The binder covers a surface of its target, a Crp/Fnr family transcriptional regulator from the Bacteroidota/Chlorobiota group, where an exposed strand edge runs beside helices and a patch of aromatic and aliphatic side chains. All structures and binding outcomes described here are predictions from evaluating computer-built interfaces, not measurements.

Target sequence: MKPGESIIKEGSLSSHIAYLKTGLATIHKKGVKGTDQILKILQPGCYIGMQTVLSNKIHQYSASAIEDSTICYIDITSFKDLISRNAQFANELILYLCRDELSYFARFVNVHQKQVDGRLADTILFFSDEVKKSRSFQIPLSRNDIAALICATRESVTRSIKDLSDIGSIRVKGKSFEILNYDLLKIISEKG

Starting minibinder, 63 residues: DPVLIVRPSNPNADEAVEDVYDLLVPWFGDTPEVRRIRAEARREAEEDGGKQTEWRVPMPRPR

Co-folded model of the target and the binder:
């Protein structure tokens, strides 16, 4: 799949679950005012559309690739049959869903308690520590997408990037990010 | 025994076999049974000349 291609689309009938094997994706949902909110960045090992397995089979969110990605499409009928016949698989699935739900609790708290600089620092550290495992990396998101992810305006993101750069914590050129002072960025993440 | 029906998006047949095998590891671990299932999947893909687009993935048997 190429960047920008749809994996699942909100409002469509679910016939398959997608498993992200390589690449990166986002899940996103249109809000009441029609603006998309990015709910999560998906790494390899994530299941997409699984929440519809036991419901009305209509996708409640969209997912799109943000890098070149490979997907495994899993037949929903065989997936449900496996759940009903294999307790080990069902238990691991429950544990996966519980872990995923807790990650949303953490995001909810951070959006309400942290300032834009702190939320942006979180995002940069997430891509550095978890996704790219490097201090120099690409974030394959536009400024508008970053704003959607951290619940801010594009202008606030641009201003925050400049502020973090001016104090010497990061260097940014286009979508290329470099952490110049990890401890400083970490403090901003924790104190914001 | 239940099977999982999987369609990998990867156009490279050898890589697609690996993608299918990797589905089992998060759920069951990298066990001798999982490796056996992987080996069988590789043999089946070779016999089809790499044209297989849908895999029937057996589950590891309970202990």
């Amino acid at each position: 799949m190429k960047p920008g291609e749809s994996i699942i689309k909100e409002g469509s009938l679910s016939s398959h679950i997608a498993y992200l094997k390589t690449g990166l994706a986002t899940i996103h949902k249109k809000g009441v005012k029609g603006t998309d909110q990015i709910l999560k960045i998906l790494q390899p090992g994530c299941y997409i559309g699984m929440q519809t397995v036991l419901s009305n089979k209509i996708h409640q969110y969209s997912a799109s690739a943000i890098e070149d990605s490979t997907i495994c499409y899993i037949d929903i009928t065989s997936f449900k049959d496996l759940i009903s016949r294999n307790a080990q698989f069902a238990n691991e699935l429950i544990l996966y869903l519980c872990r995923d739900e807790l990650s949303y609790f953490a995001r909810f708290v951070n959006v309400h308690q942290k300032q834009v600089d702190g939320r942006l620092a979180d995002t940069i550290l997430f891509f550095s520590d978890e996704v790219k495992k490097s201090r120099s990396f690409q974030i394959p998101l536009s400024r508008n997408d970053i704003a959607a992810l951290i619940c801010a305006t594009r202008e606030s993101v641009t201003r925050s990037i400049k502020d973090l750069s001016d104090i010497g914590s990061i260097r940014v050129k286009g979508k290329s990010f470099e952490i110049l002072n990890y401890d400083l960025l970490k403090i901003i993440s924790e104190k914001g | 025994d239940p099977v999982l029906i999987v369609r990998p998006s990867n156009p490279n047949a050898d890589e697609a076999v690996e993608d299918v095998y990797d589905l089992l590891v998060p759920w069951f671990g990298d066990t001798p049974e999982v490796r056996r299932i992987r080996a069988e999947a590789r043999r089946e893909a070779e016999e089809d000349g790499g044209k297989q687009t849908e895999w029937r993935v057996p589950m590891p048997r309970p202990r």

At the start, the binder's first strand and the loop after it pair with the target backbone at Ile71, Tyr73 and Asp75. Its first helix lies across target Tyr19, Lys21, Tyr47, Ile74 and Phe89. Each variant is made from the best design so far, called the template, and compared with it.

What does p.Val3Asn + p.Arg7Phe do to the starting design? The variant ranks far lower. In the template's first strand, Val3 only grazes target Ser78, while Arg7 hydrogen-bonds to target His16 and pairs with the backbone of Tyr73. Phenylalanine lacks arginine's polar end and asparagine is a poor strand former, so either could contribute, but the variant has no reliable placement in which to check.

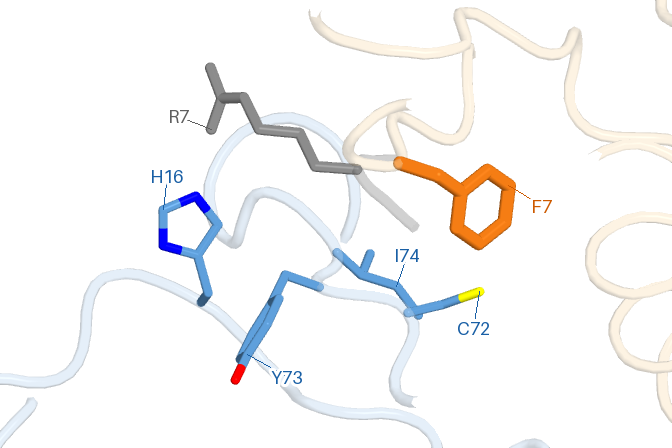
The p.Arg7Phe replacement is overlaid on the template's pose, with the old side chain gray, the new one orange, and target His16, Cys72, Tyr73 and Ile74 blue. Dashes in these pictures mark polar contacts in a single prediction; the text counts only contacts that most of the models share.

How does p.Leu4Trp + p.Asp22Gln fare? It ranks lower. Binder Leu4, in the first strand, rests against target Ile74 and Phe79, and Asp22, in the first helix, forms a salt bridge with target Lys21. The new contacts are uncertain, though crowding by tryptophan and loss of the negative charge are both plausible costs.

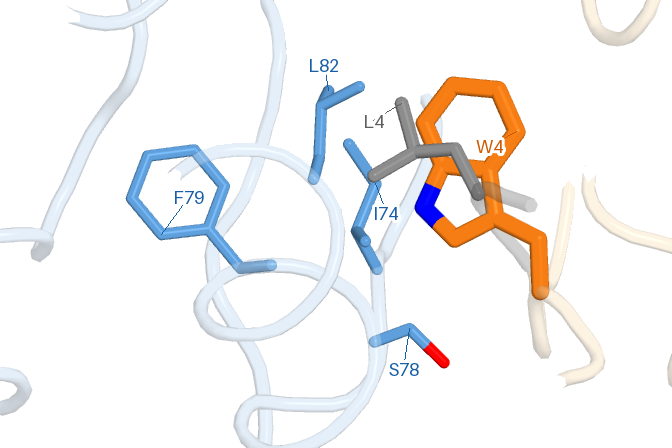
Binder p.Leu4Trp is shown with target Ile74, Ser78, Phe79 and Leu82.

What follows from p.Asp22Ala + p.Leu23Val, both in the first helix? The ranking is far lower. Alanine cannot keep the salt bridge to target Lys21, and valine has less reach than the leucine that lies against target Tyr19 and Ile74. Either may loosen the helix's fit, although this variant cannot be positioned with confidence.

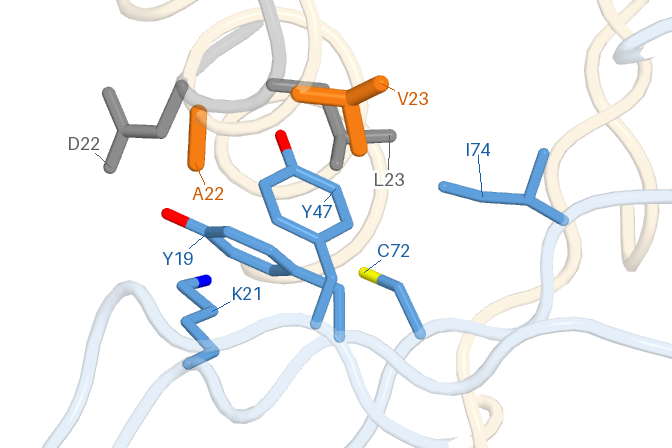
Binder p.Asp22Ala + p.Leu23Val appears beside target Tyr19, Lys21, Tyr47, Cys72 and Ile74.

Where does p.Asp19Met + p.Leu23Phe land? It ranks lower than the template. On the same helix, methionine removes a negative charge lying against target Lys21, and phenylalanine puts a rigid ring where leucine meets target Tyr19 and Ile74. The modelled pose is again unreliable. Leucine may be the size that suits binder position 23, but neither alternative is tested alone.

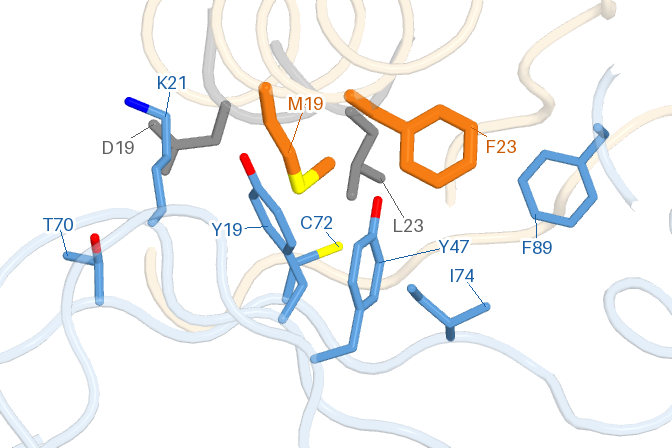
Target Tyr19, Lys21, Tyr47, Thr70, Cys72, Ile74 and Phe89 are drawn around p.Asp19Met + p.Leu23Phe.

What comes of p.Ser9Thr + p.Pro26Leu? This variant ranks far higher and becomes the template. In the loop after the first strand, Thr9 keeps serine's hydrogen bonds and packing with target Ile71 and also reaches Tyr73. In the first helix, Leu26 settles against target Tyr19, which proline only brushes. Added nonpolar contact and a helix relieved of proline are likely reasons, though the replacements' effects cannot be separated.

Elsewhere, binder Trp27 gains packing with target Ile74 and Leu82, and binder Val3 gains a backbone hydrogen bond to Ser78. Binder Pro2 leaves target Leu82, and binder Leu4 leaves Ile74 and Phe79.

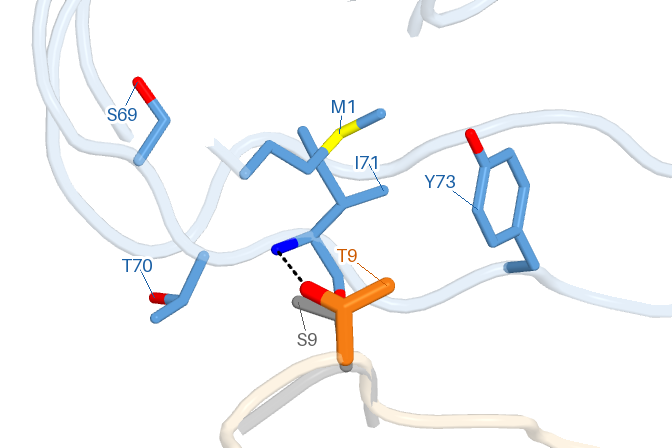
Binder p.Ser9Thr is shown with target Met1, Ser69, Thr70, Ile71 and Tyr73.

How does the design respond to p.Val3Ile + p.Val6Ile + p.Val57Ile? It ranks higher, and all three strand replacements join the template. Binder Ile3 keeps the backbone hydrogen bond to target Ser78. Ile6 only skims target Cys72 and Tyr73, whereas valine packs against Cys72, and binder position 57 has no lasting target contact in either form. Binder Pro2 gains contact with target Asp81. These shifts do little to explain the gain, which might come from packing within the binder.

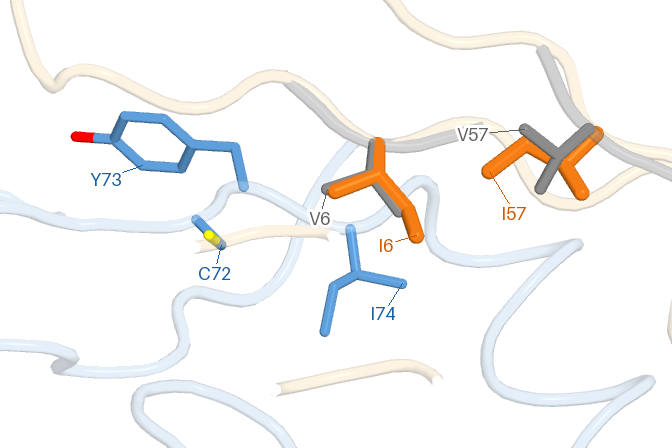
Binder p.Val6Ile + p.Val57Ile appears with target Cys72, Tyr73 and Ile74.

What is the effect of p.Asn12Asp + p.Glu15Asp + p.Trp55Tyr? The ranking hardly moves, so the template stays. These binder positions lie in a loop, the first helix and the second strand, respectively, and none engages the target steadily before or after. Binder Arg7 loses its packing against target Tyr73 at no evident cost.

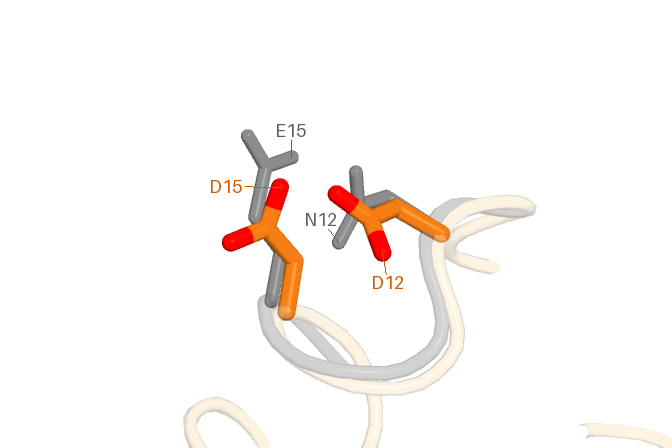
Binder p.Asn12Asp + p.Glu15Asp is shown, with no target residue near enough to draw.

And p.Ile5Val + p.Asn10Glu + p.Pro32Asp? The variant ranks about level with the template and is not kept. In the first strand, Val5 preserves isoleucine's packing against target Asp75 and its backbone hydrogen bonds to Asp75 and Ser78. Loop residue Glu10 rests on target Thr70 as asparagine does, and position 32, in the second helix, stays out of the interface. Binder Leu4 picks up contact with target Leu82.

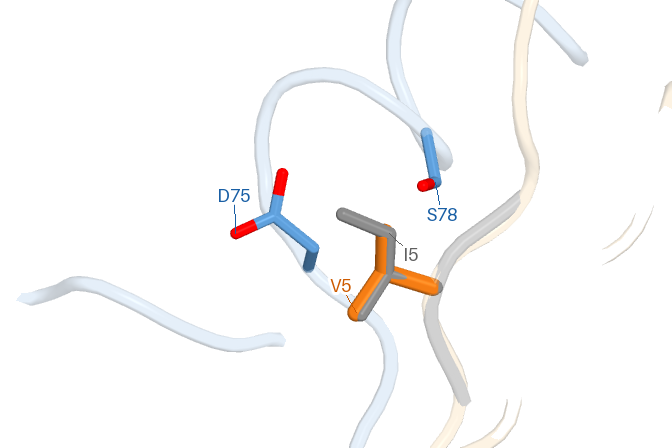
Binder p.Ile5Val is drawn beside target Asp75 and Ser78.

What happens with p.Asp48Ser + p.Arg61Pro? The rank is essentially unchanged, and the template stands. Neither position 48 in the binder's second helix nor position 61 in its tail holds a steady target contact, with either side chain. Binder Leu4 again meets target Leu82, without apparent benefit.

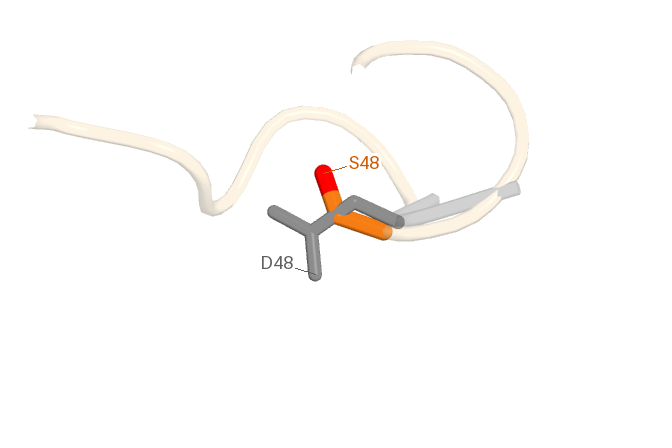
Binder p.Asp48Ser appears with no target residue within drawing distance.

How does p.Ile5Glu + p.Asn10Ser + p.Phe28Ser compare? It ranks lower. Binder Glu5 keeps the strand's hydrogen bonds and packing but brings a negative charge close to target Asp75. Ser10 retains only a glancing contact with target Thr70. In the first helix, the template's Phe28 lies against target Leu82, a contact that serine loses. Charge repulsion and reduced packing could each contribute, and a new salt bridge between binder Asp19 and target Lys21 does not make up the difference.

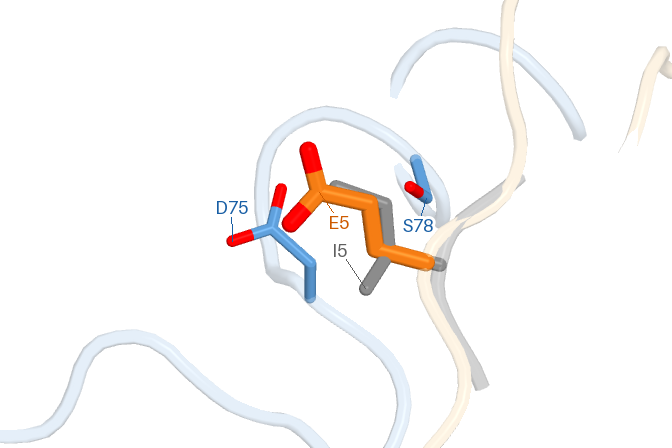
Target Asp75 and Ser78 are shown next to p.Ile5Glu.

What does p.Ile3Val + p.Asp19Asn + p.Arg63Lys bring? A far lower ranking results. Binder Val3 keeps the backbone bond to target Ser78, and Asn19 still lies against target Lys21, though without a complementary charge. At the template's C-terminus, Arg63 rests on target Gln88 and forms a salt bridge with Glu92, while lysine maintains neither contact despite its positive charge. Poorer charge pairing is a reasonable inference, but binder Leu4 also loses contact with target Ser78, and no replacement is isolated.

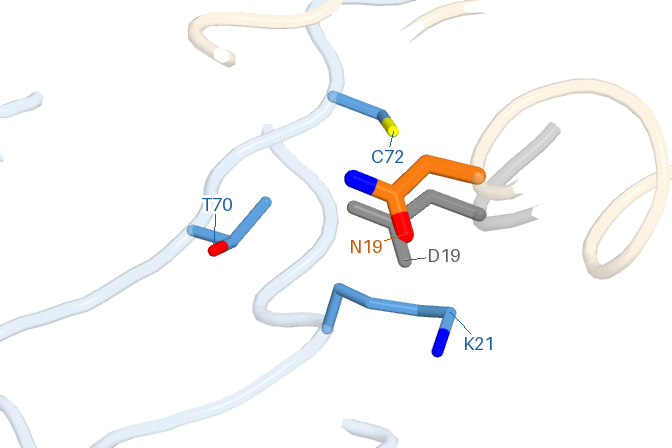
Binder p.Asp19Asn is shown with target Lys21, Thr70 and Cys72.

Where does p.Ile5Val + p.Glu15Ala leave the design? It ranks about the same, and neither replacement is carried forward. Binder Val5 reproduces the contacts with target Asp75 and Ser78, probably because valine shares isoleucine's branched, strand-favoring shape. At binder position 15, neither glutamate nor alanine has a steady target partner.

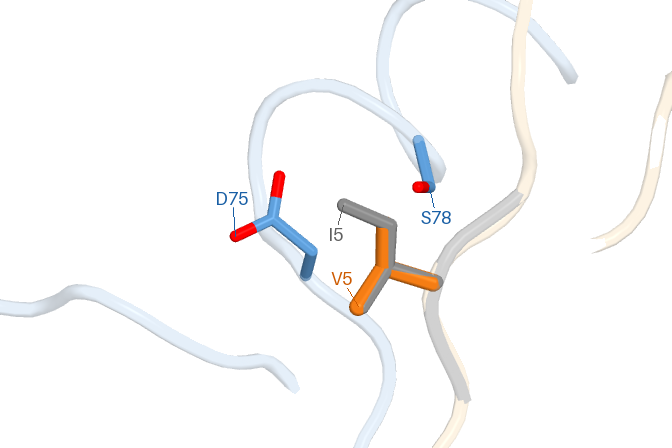
Binder p.Ile5Val appears alongside target Asp75 and Ser78.

What about p.Ile5Val + p.Glu40Arg? The result is roughly a tie, leaving the template in place. Binder position 5 keeps its contacts with target Asp75 and Ser78, and the charge reversal in the second helix falls outside the interface. Binder Leu4 adds packing against target Leu82.

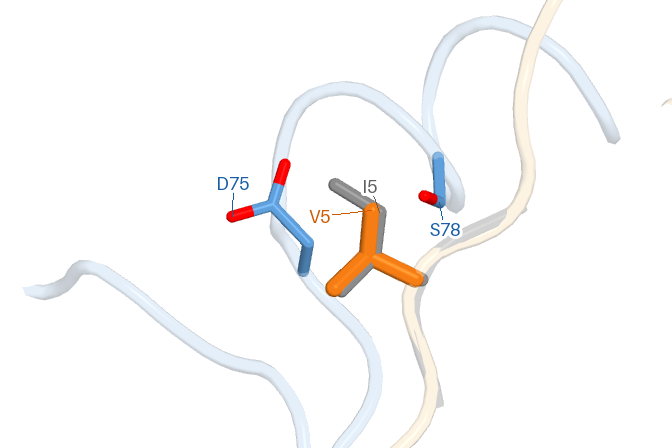
Target Asp75 and Ser78 accompany p.Ile5Val in this close-up.

How does p.Ile5Asn + p.Trp27Tyr + p.Met59Lys turn out? This variant ranks far lower. Binder Asn5 still pairs with the backbone of target Asp75 but loses the packing there and the bond to Ser78. In the first helix, Tyr27 retains tryptophan's hydrogen bonds to target Tyr47 and Asn86 and its packing with Leu82 and Phe89, yet no longer reaches Ile74.

In the binder's tail, Lys59 trades methionine's packing against target Asp81 and Arg85 for a salt bridge with Asp81. Binder Pro2 also leaves those target residues, and binder Pro62 leaves Asn86. The widespread loss of packing seems to outweigh the new charge pair.

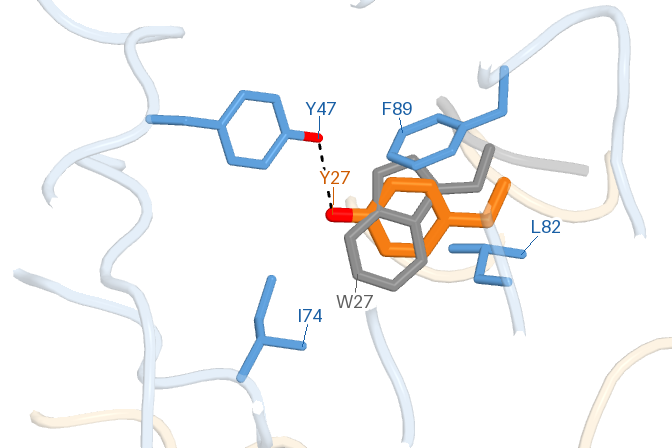
Binder p.Trp27Tyr is drawn among target Tyr47, Ile74, Leu82 and Phe89.

What results from p.Arg7Tyr + p.Pro8Trp + p.Arg63Tyr? The design ranks far below the template. In the first strand, Tyr7 keeps the backbone pairing with target Tyr73 but shifts its packing from that residue to His16. Trp8 presses against target Thr70 and Cys72, whereas proline only brushes Ile71 and Cys72. In the tail, Tyr63 gives up arginine's contacts with target Gln88 and Glu92.

Binder Asp19 gains a salt bridge to target Lys21, while binder Leu4 and Asn10 lose their packing with Ser78 and Thr70, respectively. The large rings may unsettle the strand, and the loss of Arg63 may add to the cost.

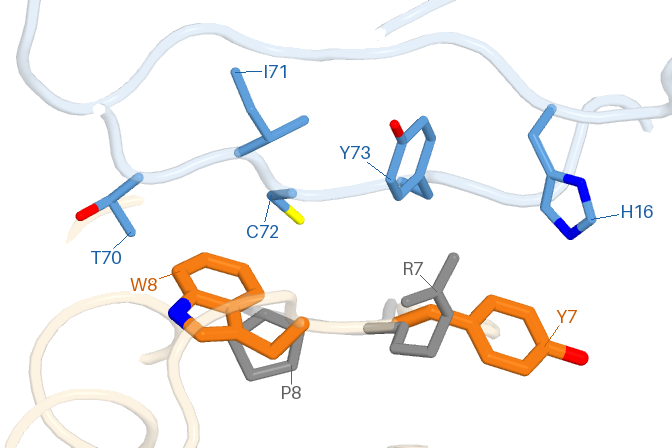
Binder p.Arg7Tyr + p.Pro8Trp is shown with target His16, Thr70, Ile71, Cys72 and Tyr73.

How does p.Ile5Val + p.Ala39Glu rank? It is about even with the template, which is retained. Valine holds the same contacts as isoleucine with target Asp75 and Ser78. Position 39, in the binder's second helix, has no regular target contact with or without the charge.

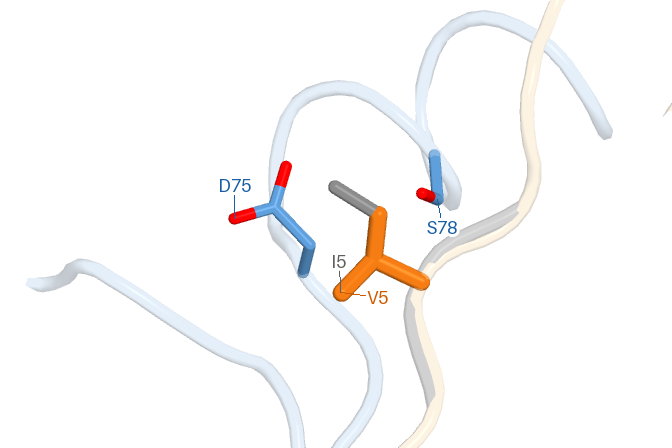
The close-up shows p.Ile5Val near target Asp75 and Ser78.

What does p.Ile5Val + p.Ala41Leu do? It makes no clear difference to the ranking and is not adopted. The contacts of binder position 5 with target Asp75 and Ser78 persist, and leucine in the second helix, like the alanine it replaces, finds no steady partner on the target.

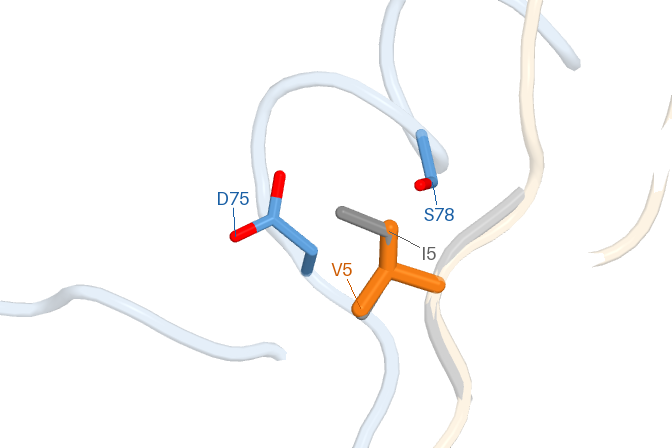
Binder p.Ile5Val is pictured with target Asp75 and Ser78.

The best design overall carries p.Val3Ile + p.Val6Ile + p.Ser9Thr + p.Pro26Leu + p.Val57Ile. It ranks far higher than the start, and its interface is predicted with confidence.

Final sequence: DPILIIRPTNPNADEAVEDVYDLLVLWFGDTPEVRRIRAEARREAEEDGGKQTEWRIPMPRPR

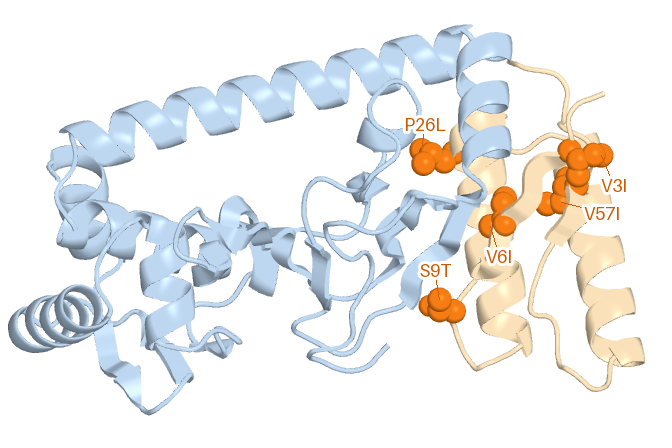
The whole final complex shows the target in pale blue and the binder in pale orange, with side chains that differ from the start as orange spheres.

Against this target, the predictions favor a binder strand and loop that pair with the backbone of Ile71, Tyr73 and Asp75 and hydrogen-bond to Ser78. Branched side chains suit this stretch: isoleucine or valine at binder position 5, with isoleucine at 3 and 6 and threonine at 9 in the best design. They also favor a nonpolar face on the first helix, with leucines at 23 and 26 against target Tyr19, tryptophan at 27 spanning Tyr47, Ile74, Leu82 and Phe89, and phenylalanine at 28 against Leu82. Around these, the favored binder keeps acidic residues at 19 and 22 beside target Lys21, methionine at 59 against Asp81 and Arg85, and arginine at 63 opposite Glu92.

Because the replacements come in groups, each single-position preference is an inference. With that limit, the predictions argue against an acid beside target Asp75, bulky rings at binder positions 4, 7 and 8, smaller or more polar residues on the helix's nonpolar face, and removal of the charged partners of target Lys21 and Glu92. The replacements tried in the binder's second helix appear tolerated but offer no predicted gain in binding.